# A nanobody against a Flavobacterium DUF4251 protein

The surface this nanobody covers on its target, a DUF4251 domain-containing protein from Flavobacterium, is mostly helical. Polar side chains lie among leucines, beside a hydrophobic patch where helix meets strand.

Target sequence: MKRLIFLLLVSSLTINAQKKSTDISKNIEETTKIYKELFLSKKFQELSNFASPKLIQHLSTKQDLIYLMTELNKNIESQGATLSNITFGDNSKIVSYDKELQCSIPFILEIDTSEKNIYFNSGLALISFDNGKTWLFTFKVDNDNIKNNQILGLNENIIIPERTQKVIIK

Starting nanobody: QVQLQESGGGLVQPGGSLRLSCIASGRTQLLVSMGWFRQVPGKERTFVSGINLWFDTTFYVNSVKGRFTISRDRAKNTVYLQMNSLKPEDTAVYYCAASRQTDGVDYWGQGTQVTVSS

Predicted structure:
Amino acid sequence: MKRLIFLLLVSSLTINAQKKSTDISKNIEETTKIYKELFLSKKFQELSNFASPKLIQHLSTKQDLIYLMTELNKNIESQGATLSNITFGDNSKIVSYDKELQCSIPFILEIDTSEKNIYFNSGLALISFDNGKTWLFTFKVDNDNIKNNQILGLNENIIIPERTQKVIIK
Amino acid sequence: QVQLQESGGGLVQPGGSLRLSCIASGRTQLLVSMGWFRQVPGKERTFVSGINLWFDTTFYVNSVKGRFTISRDRAKNTVYLQMNSLKPEDTAVYYCAASRQTDGVDYWGQGTQVTVSS
Repeated sequence: MKRLIFLLLVSSLTINAQKKSTDISKNIEETTKIYKELFLSKKFQELSNFASPKLIQHLSTKQDLIYLMTELNKNIESQGATLSNITFGDNSKIVSYDKELQCSIPFILEIDTSEKNIYFNSGLALISFDNGKTWLFTFKVDNDNIKNNQILGLNENIIIPERTQKVIIK
Repeated sequence: QVQLQESGGGLVQPGGSLRLSCIASGRTQLLVSMGWFRQVPGKERTFVSGINLWFDTTFYVNSVKGRFTISRDRAKNTVYLQMNSLKPEDTAVYYCAASRQTDGVDYWGQGTQVTVSS
């Protein structure tokens, strides 16, 4: 009797832990889908609502972030280039840091011109203040990982992938 | 709020090379692009080359394509212009430029003289 009740309690706790881990992973995937959709459709005002507070503080205001993203895209388009796709890889191990959950995630951004395709490799850090239910993004602001993580309020084990690119001539 | 400091100009023979550098300081996190303009006495500044500071995409005026290469070092906040196969018509004052916008220049350096003569 007592052993059976204990086994049922242990099984219930294991099922709940697996569901929570699956929900967190699903919520990260949903965040990257939203990021991709808003980024490629140039909805930078909406995208800025998913930016971390520390990123906004570093850039001064949400409007400064919106303006920056808008002008960066306009600058590429003025040269006949298009941001055509973004593909996210797998997130890093999720770490707990001062009531936050944090990870990094790599991506490949495709920039197309009439003469070449550019594959821009980079990444984001993702931060959750509500135990993995919703996630905010930040991007690398300093090439020194220690300084970057201090500015952005990231745990020392978070490594945002280094920016690199590959060019393929058409 | 952004200061630009050029270096690397000088006198060189036709066919020679120079490398210009531009160090940006101040509130650079909102910059969209940096680049180079040049000015011959009595004429307006003209675009030479630019680089997008997020995606490192580059653009050149036709007269320098294949001879000039713009690049950057993110850690040093520095943009370079490698100028190869220099011609007398490349003689000018070269200005570093930086902008937070697509359709203009917000910040200028002091300029550095490049002279190509035999």

Every structure and binding effect here is computed, and none is measured. Numbering runs sequentially along each chain, without an antibody scheme. Each step makes substitutions in the nanobody and is compared with the template, the best design so far.

## The CDR loops on the helical face

Step 1. What is your call on Phe59→Tyr + Gln101→Leu: keep, cut or indifferent?

Result: Cut; predicted binding worsens sharply. In the template, CDR2's Phe59 rests on target Gln79, while CDR3's Gln101 only grazes target Tyr67 and Glu71. The variant has no reliable placement, and these modest contacts do not explain why.

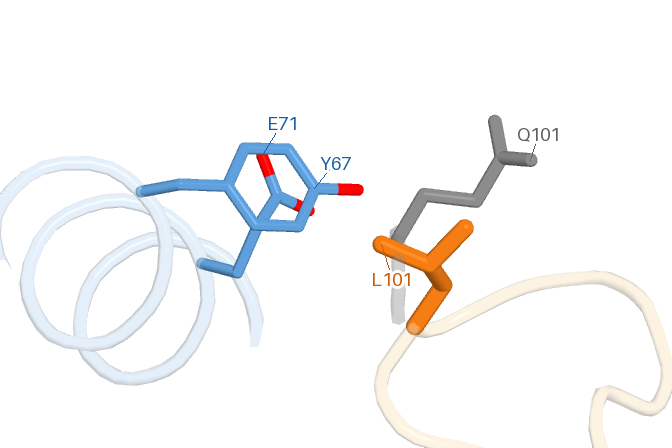
Gln101→Leu beside target Tyr67 and Glu71, with the old side chain gray, the new one orange and target residues blue. Dashes in these pictures mark polar contacts in a single prediction; the discussion ignores those that don't recur across predictions.

Step 2. Does binding get worse or better with Leu30→Trp + Phe55→Trp?

Result: Most likely far worse, by prediction. CDR1's Leu30 lies against target Leu59 and Asp64, and CDR2's Phe55 sits among target Ile76, Leu83, Leu109, Ile111 and Phe120. No dependable complex emerges; either tryptophan may be too bulky.

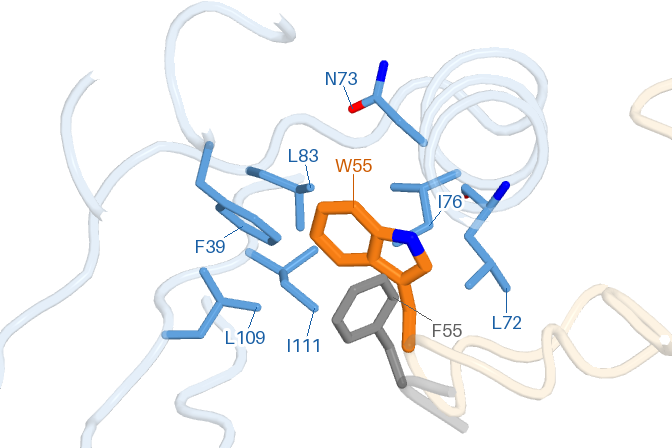
Phe55→Trp laid onto the earlier pose, among target residues including Ile76, Leu83, Leu109 and Ile111.

Step 3. Does Ser33→Tyr + Phe59→Tyr bind less or more avidly than the template?

Result: More avidly, as modelled, so this becomes the template. Tyr59 keeps the ring against target Gln79 and adds packing and a hydrogen bond to target Asn75, which suits its new hydroxyl. CDR1 position 33 only brushes that asparagine, before and after, and nanobody Trp54 loses contact with target Arg163. The new bond may help, but neither substitution is isolated.

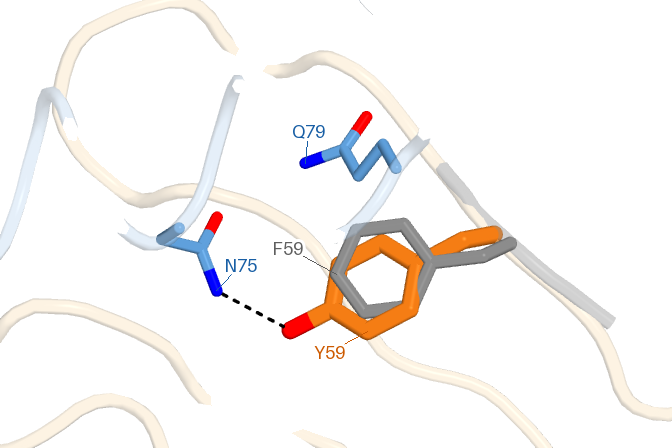
Phe59→Tyr beside target Asn75 and Gln79.

## CDR2 and the hydrophobic patch

Step 4. Keep, cut or indifferent: Asn52→Leu + Phe55→Val?

Result: Cut; computed binding falls steeply. CDR2's Asn52 hydrogen-bonds to target Asn75 and the backbone of target Leu72, and packs against target Ile76. Leucine cannot make those bonds, and valine would fill less of the patch than Phe55. The variant finds no convincing position.

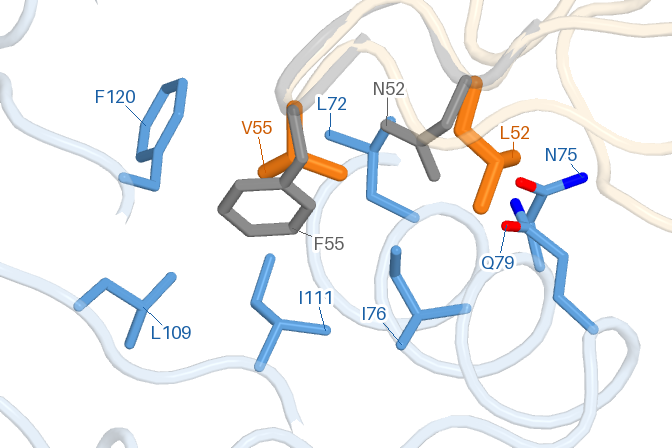
Asn52→Leu + Phe55→Val laid onto the earlier pose, near target Leu72, Asn75, Ile76 and Phe120.

Step 5. Is binding worse or better with Asn52→Val + Phe55→Val?

Result: Much worse is the prediction, and the placement is again uncertain. Valine is smaller than leucine but equally unable to replace Asn52's hydrogen bonds, and Phe55's ring is still missing.

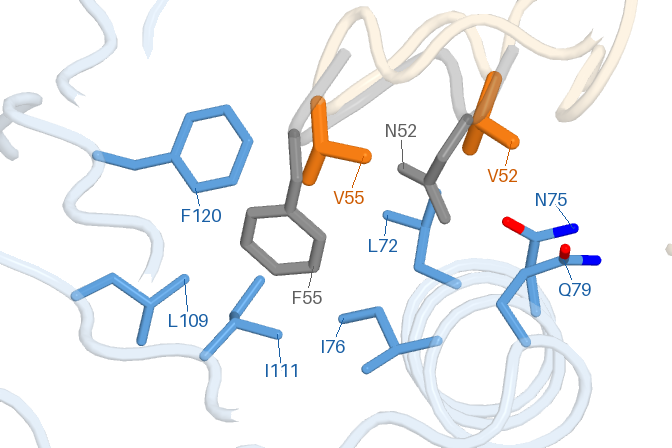
Asn52→Val + Phe55→Val near target Leu72, Asn75, Ile76 and Phe120.

Step 6. Would Leu31→Val + Phe55→Asn bind less or more avidly?

Result: Far less avidly, in the prediction, with no settled binding mode. CDR1's Leu31 only skims target Leu68. The likelier cause is position 55, where a small polar amide would face a nonpolar patch.

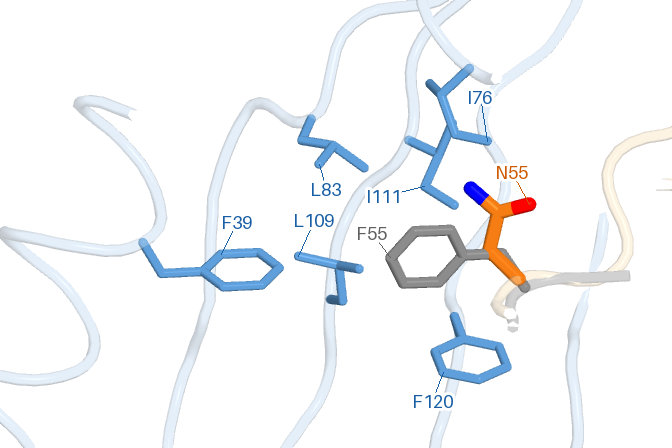
Phe55→Asn laid onto the earlier pose, among target residues including Ile76, Leu109, Ile111 and Phe120.

## Along the helix from target Glu71 to Gln79

Step 7. What is your call on Thr57→Ala + Gln101→Leu?

Result: Cut; modelled binding is far weaker, with no trustworthy placement. CDR2's Thr57 packs against target Ile76 and hydrogen-bonds to target Gln79, and alanine lacks its hydroxyl. Gln101→Leu also featured in step 1, which makes it suspect despite the glutamine's light contacts.

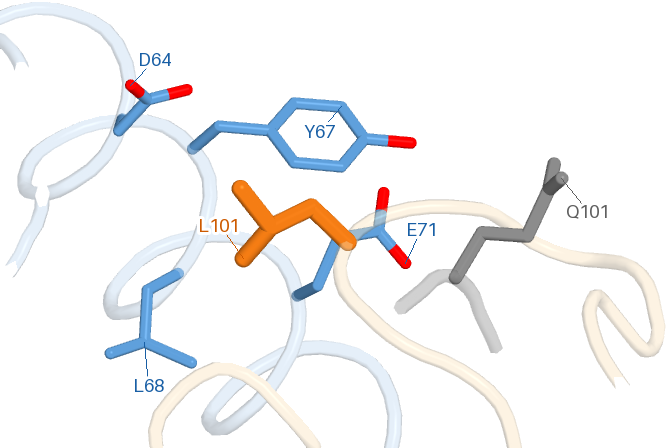
Gln101→Leu laid onto the earlier pose, near target Asp64, Tyr67, Leu68 and Glu71.

Step 8. Worse or better with Leu30→Ala + Asn52→Ala?

Result: Predicted to be far worse. Trimming both side chains removes the bulk against target Leu59 and Asp64 and the amide that bonds to target Leu72 and Asn75. Either loss could explain why no clear complex emerges.

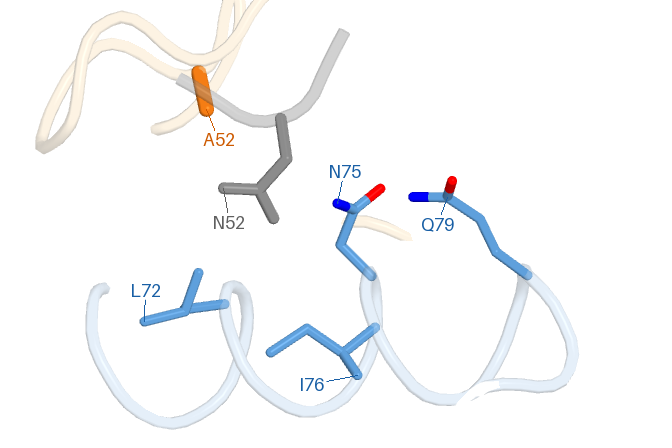
Asn52→Ala near target Leu72, Asn75, Ile76 and Gln79.

Step 9. Does Asn52→His + Leu53→Trp hold the target less or more avidly?

Result: Much less avidly, as computed, and its position is unresolved. Histidine can hydrogen-bond, but its ring may not match Asn52's geometry. Tryptophan also adds bulk in CDR2, where Leu53 hardly reaches target Arg163.

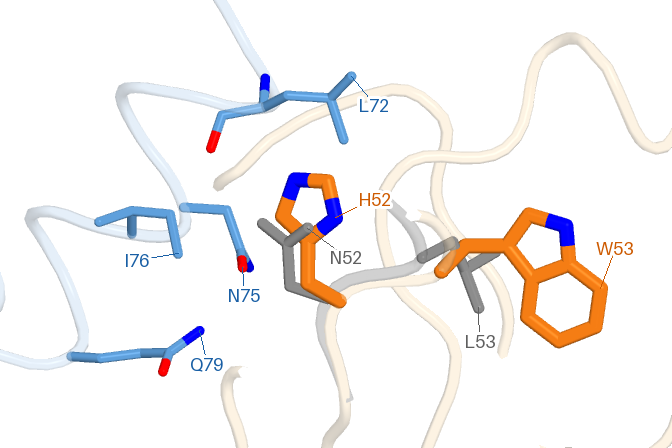
Asn52→His + Leu53→Trp laid onto the earlier pose, near target Leu72, Asn75, Ile76 and Gln79.

Step 10. Keep, cut or indifferent: Val32→Leu + Asn52→His?

Result: Cut; expected binding drops heavily. CDR1's Val32 packs against target Glu71, Leu72 and Asn75, whereas Leu32 trades Asn75 for Leu68. His52 loses the asparagine's hydrogen bonds and only grazes target Leu72 and Asn75. Phe55 gains target Leu72 but leaves Leu109 and Ile111, and Thr57 leaves target Ile76, suggesting that CDR2 is unseated. New hydrogen bonds, from Tyr33 to target Asn75 and framework Arg74 to target Asn143, apparently cannot compensate.

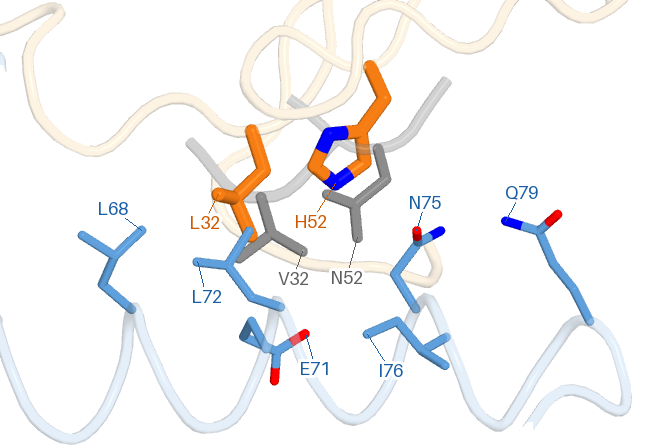
Val32→Leu + Asn52→His near target Leu68, Glu71, Leu72 and Asn75.

Step 11. Does Tyr59→Leu + Thr102→Ala make binding worse or better?

Result: Most likely neither; predicted binding is about level, and the template stays. Leu59 keeps target Gln79 but loses Asn75. In CDR3, Ala102 gives up threonine's side-chain hydrogen bonds to target Glu71 and Asn75, yet retains the backbone bond to Glu71 and packing against Lys74 and Asn75. Nanobody Asp103 loses its salt bridge to target Lys74. Perhaps Tyr33's new packing on target Asn75 and Thr57's new backbone bond to target Gln79 offset these losses.

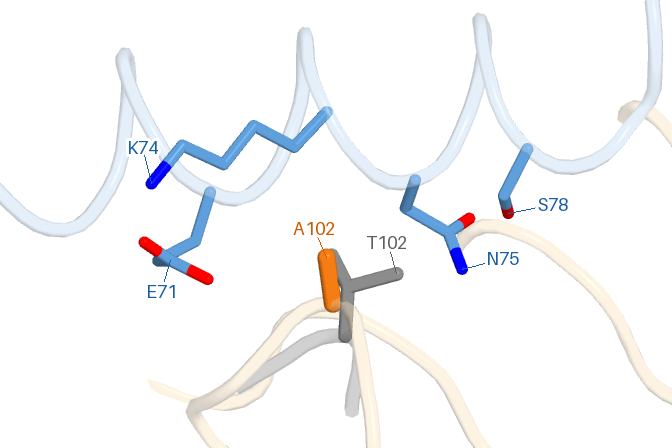
Thr102→Ala beside target Glu71, Lys74, Asn75 and Ser78.

## The CDR1 rim and the CDR2 tip

Step 12. Less or more avid than the template: Leu30→Ile + Tyr33→Glu?

Result: Predicted to be far less avid, with no credible placement. Isoleucine branches closer to the backbone and may fit target Leu59 and Asp64 poorly. Glutamate brings a charge where Tyr33 only brushes target Asn75. The contacts cannot separate these explanations.

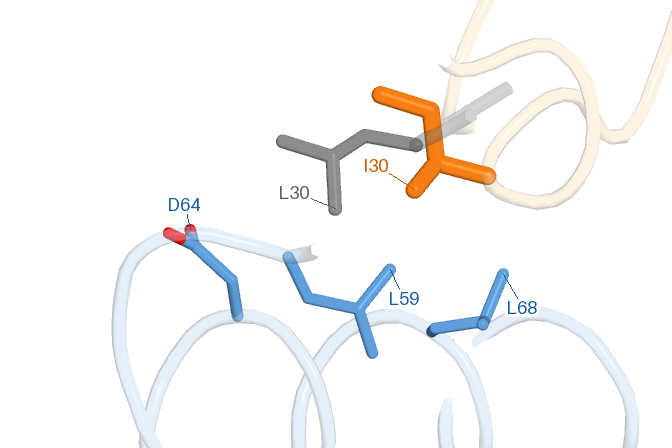
Leu30→Ile beside target Leu59, Asp64 and Leu68.

Step 13. Your call on Arg27→His + Tyr59→Arg?

Result: Cut; computed binding worsens. CDR1's Arg27 hydrogen-bonds to target Ser60, while the shorter histidine makes no lasting contact. Arg59 loses target Asn75 and only skims Ser78 and Gln79, although Thr57 gains a backbone bond to target Gln79. Step 11 tolerated losing Tyr59's hydrogen bond, so the cost may lie in weaker packing or at position 27.

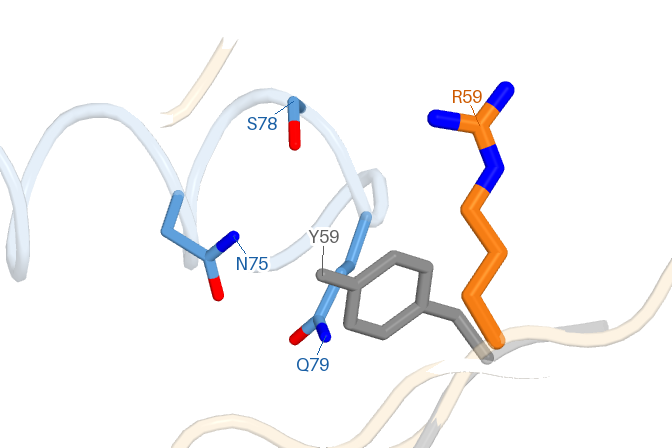
Tyr59→Arg near target Asn75, Ser78 and Gln79.

Step 14. Is binding worse or better with Gln29→Tyr + Thr102→Leu?

Result: Far worse, as modelled, with no dependable arrangement. CDR1's Gln29 packs against target His58 and Leu59 and bonds to the His58 backbone. Since alanine was tolerated at 102, crowding by leucine, or by tyrosine at 29, seems likelier than the loss of threonine's hydroxyl.

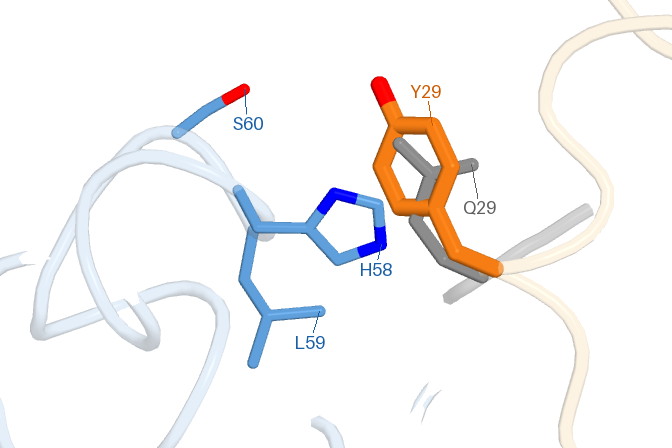
Gln29→Tyr laid onto the earlier pose, beside target His58, Leu59 and Ser60.

Step 15. Will Asn52→Leu + Phe55→Tyr bind less or more avidly?

Result: Far less avidly is the prediction, and the docking is uncertain. Tyrosine keeps the ring but would bring a hydroxyl into the hydrophobic patch. Leucine again removes Asn52's hydrogen bonds, so tyrosine cannot be judged alone.

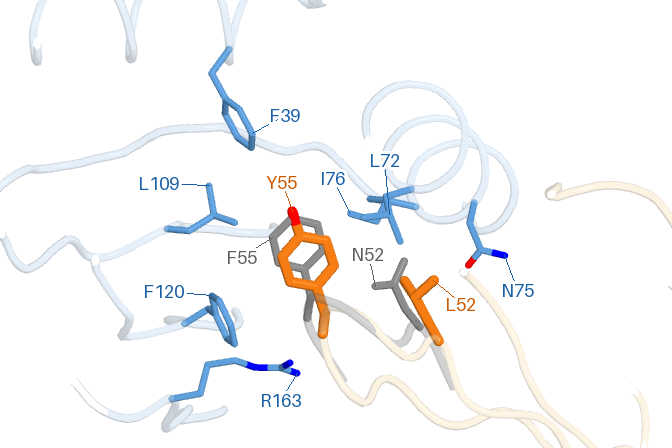
Asn52→Leu + Phe55→Tyr near target Phe39, Leu72, Asn75, Ile76 and Phe120.

Step 16. Keep, cut or indifferent: Gln29→Ala + Trp54→Phe?

Result: Keep; predicted binding improves, making this the template. Ala29 gives up the bond to target His58 and only brushes His58, Leu59 and Leu68. CDR2's Phe54 retains tryptophan's contacts with target Leu72 and Phe139 and adds Phe120 and Arg163. Phe55 now reaches target Phe39, and nanobody Asp56 gains a backbone hydrogen bond to target Gln165. The smaller ring may let CDR2 sit closer, though the credit belongs to the pair.

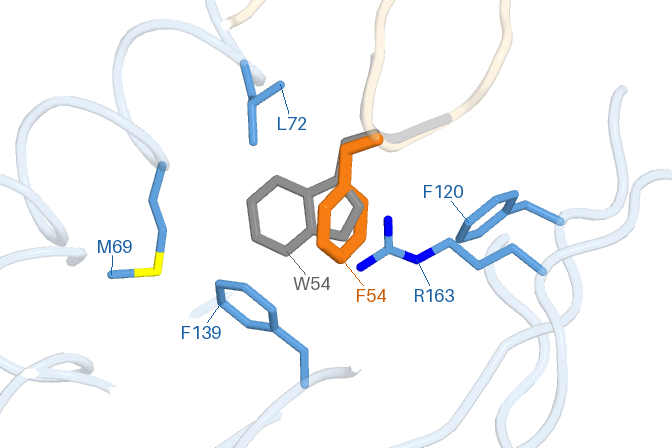
Trp54→Phe among target Met69, Leu72, Phe120, Phe139 and Arg163.

## What this target wants

The best design carries Gln29→Ala + Ser33→Tyr + Trp54→Phe + Phe59→Tyr. It has a confidently modelled interface and better predicted binding than the start.

Final nanobody: QVQLQESGGGLVQPGGSLRLSCIASGRTALLVYMGWFRQVPGKERTFVSGINLFFDTTYYVNSVKGRFTISRDRAKNTVYLQMNSLKPEDTAVYYCAASRQTDGVDYWGQGTQVTVSS

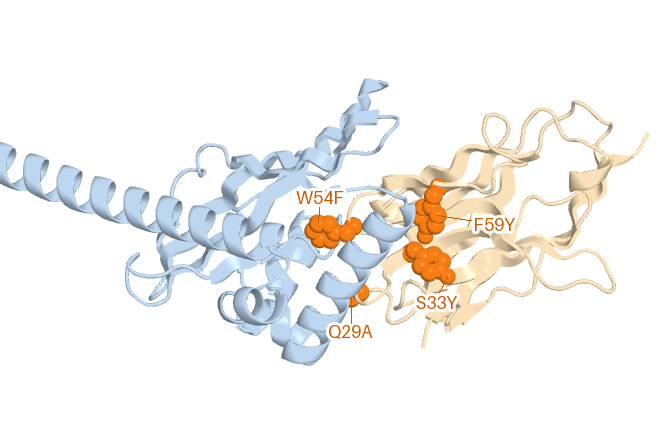
The whole final complex, with the target pale blue, the nanobody pale orange and side chains that differ from the start as orange spheres.

The predictions favor an interface built on CDR2: phenylalanine at 55 in the patch around target Ile76, Leu109, Ile111 and Phe120, another at 54 against target Leu72 and Phe139, and asparagine at 52 bonding to target Asn75 and the Leu72 backbone. Every variant that replaces Asn52 or Phe55 fares far worse, though always alongside a second substitution.

Around this core, they favor Leu30 and Val32 for packing, Arg27 to reach target Ser60, Thr57 to bond with target Gln79, and tyrosine or leucine at 59 to rest against it. Small side chains suffice at 29 and 102. On this paired evidence, the predictions advise against extra bulk at 29, 30 or 102, leucine at 101, and anything that disturbs the hydrogen bonds at 52 or the ring's fit at 55.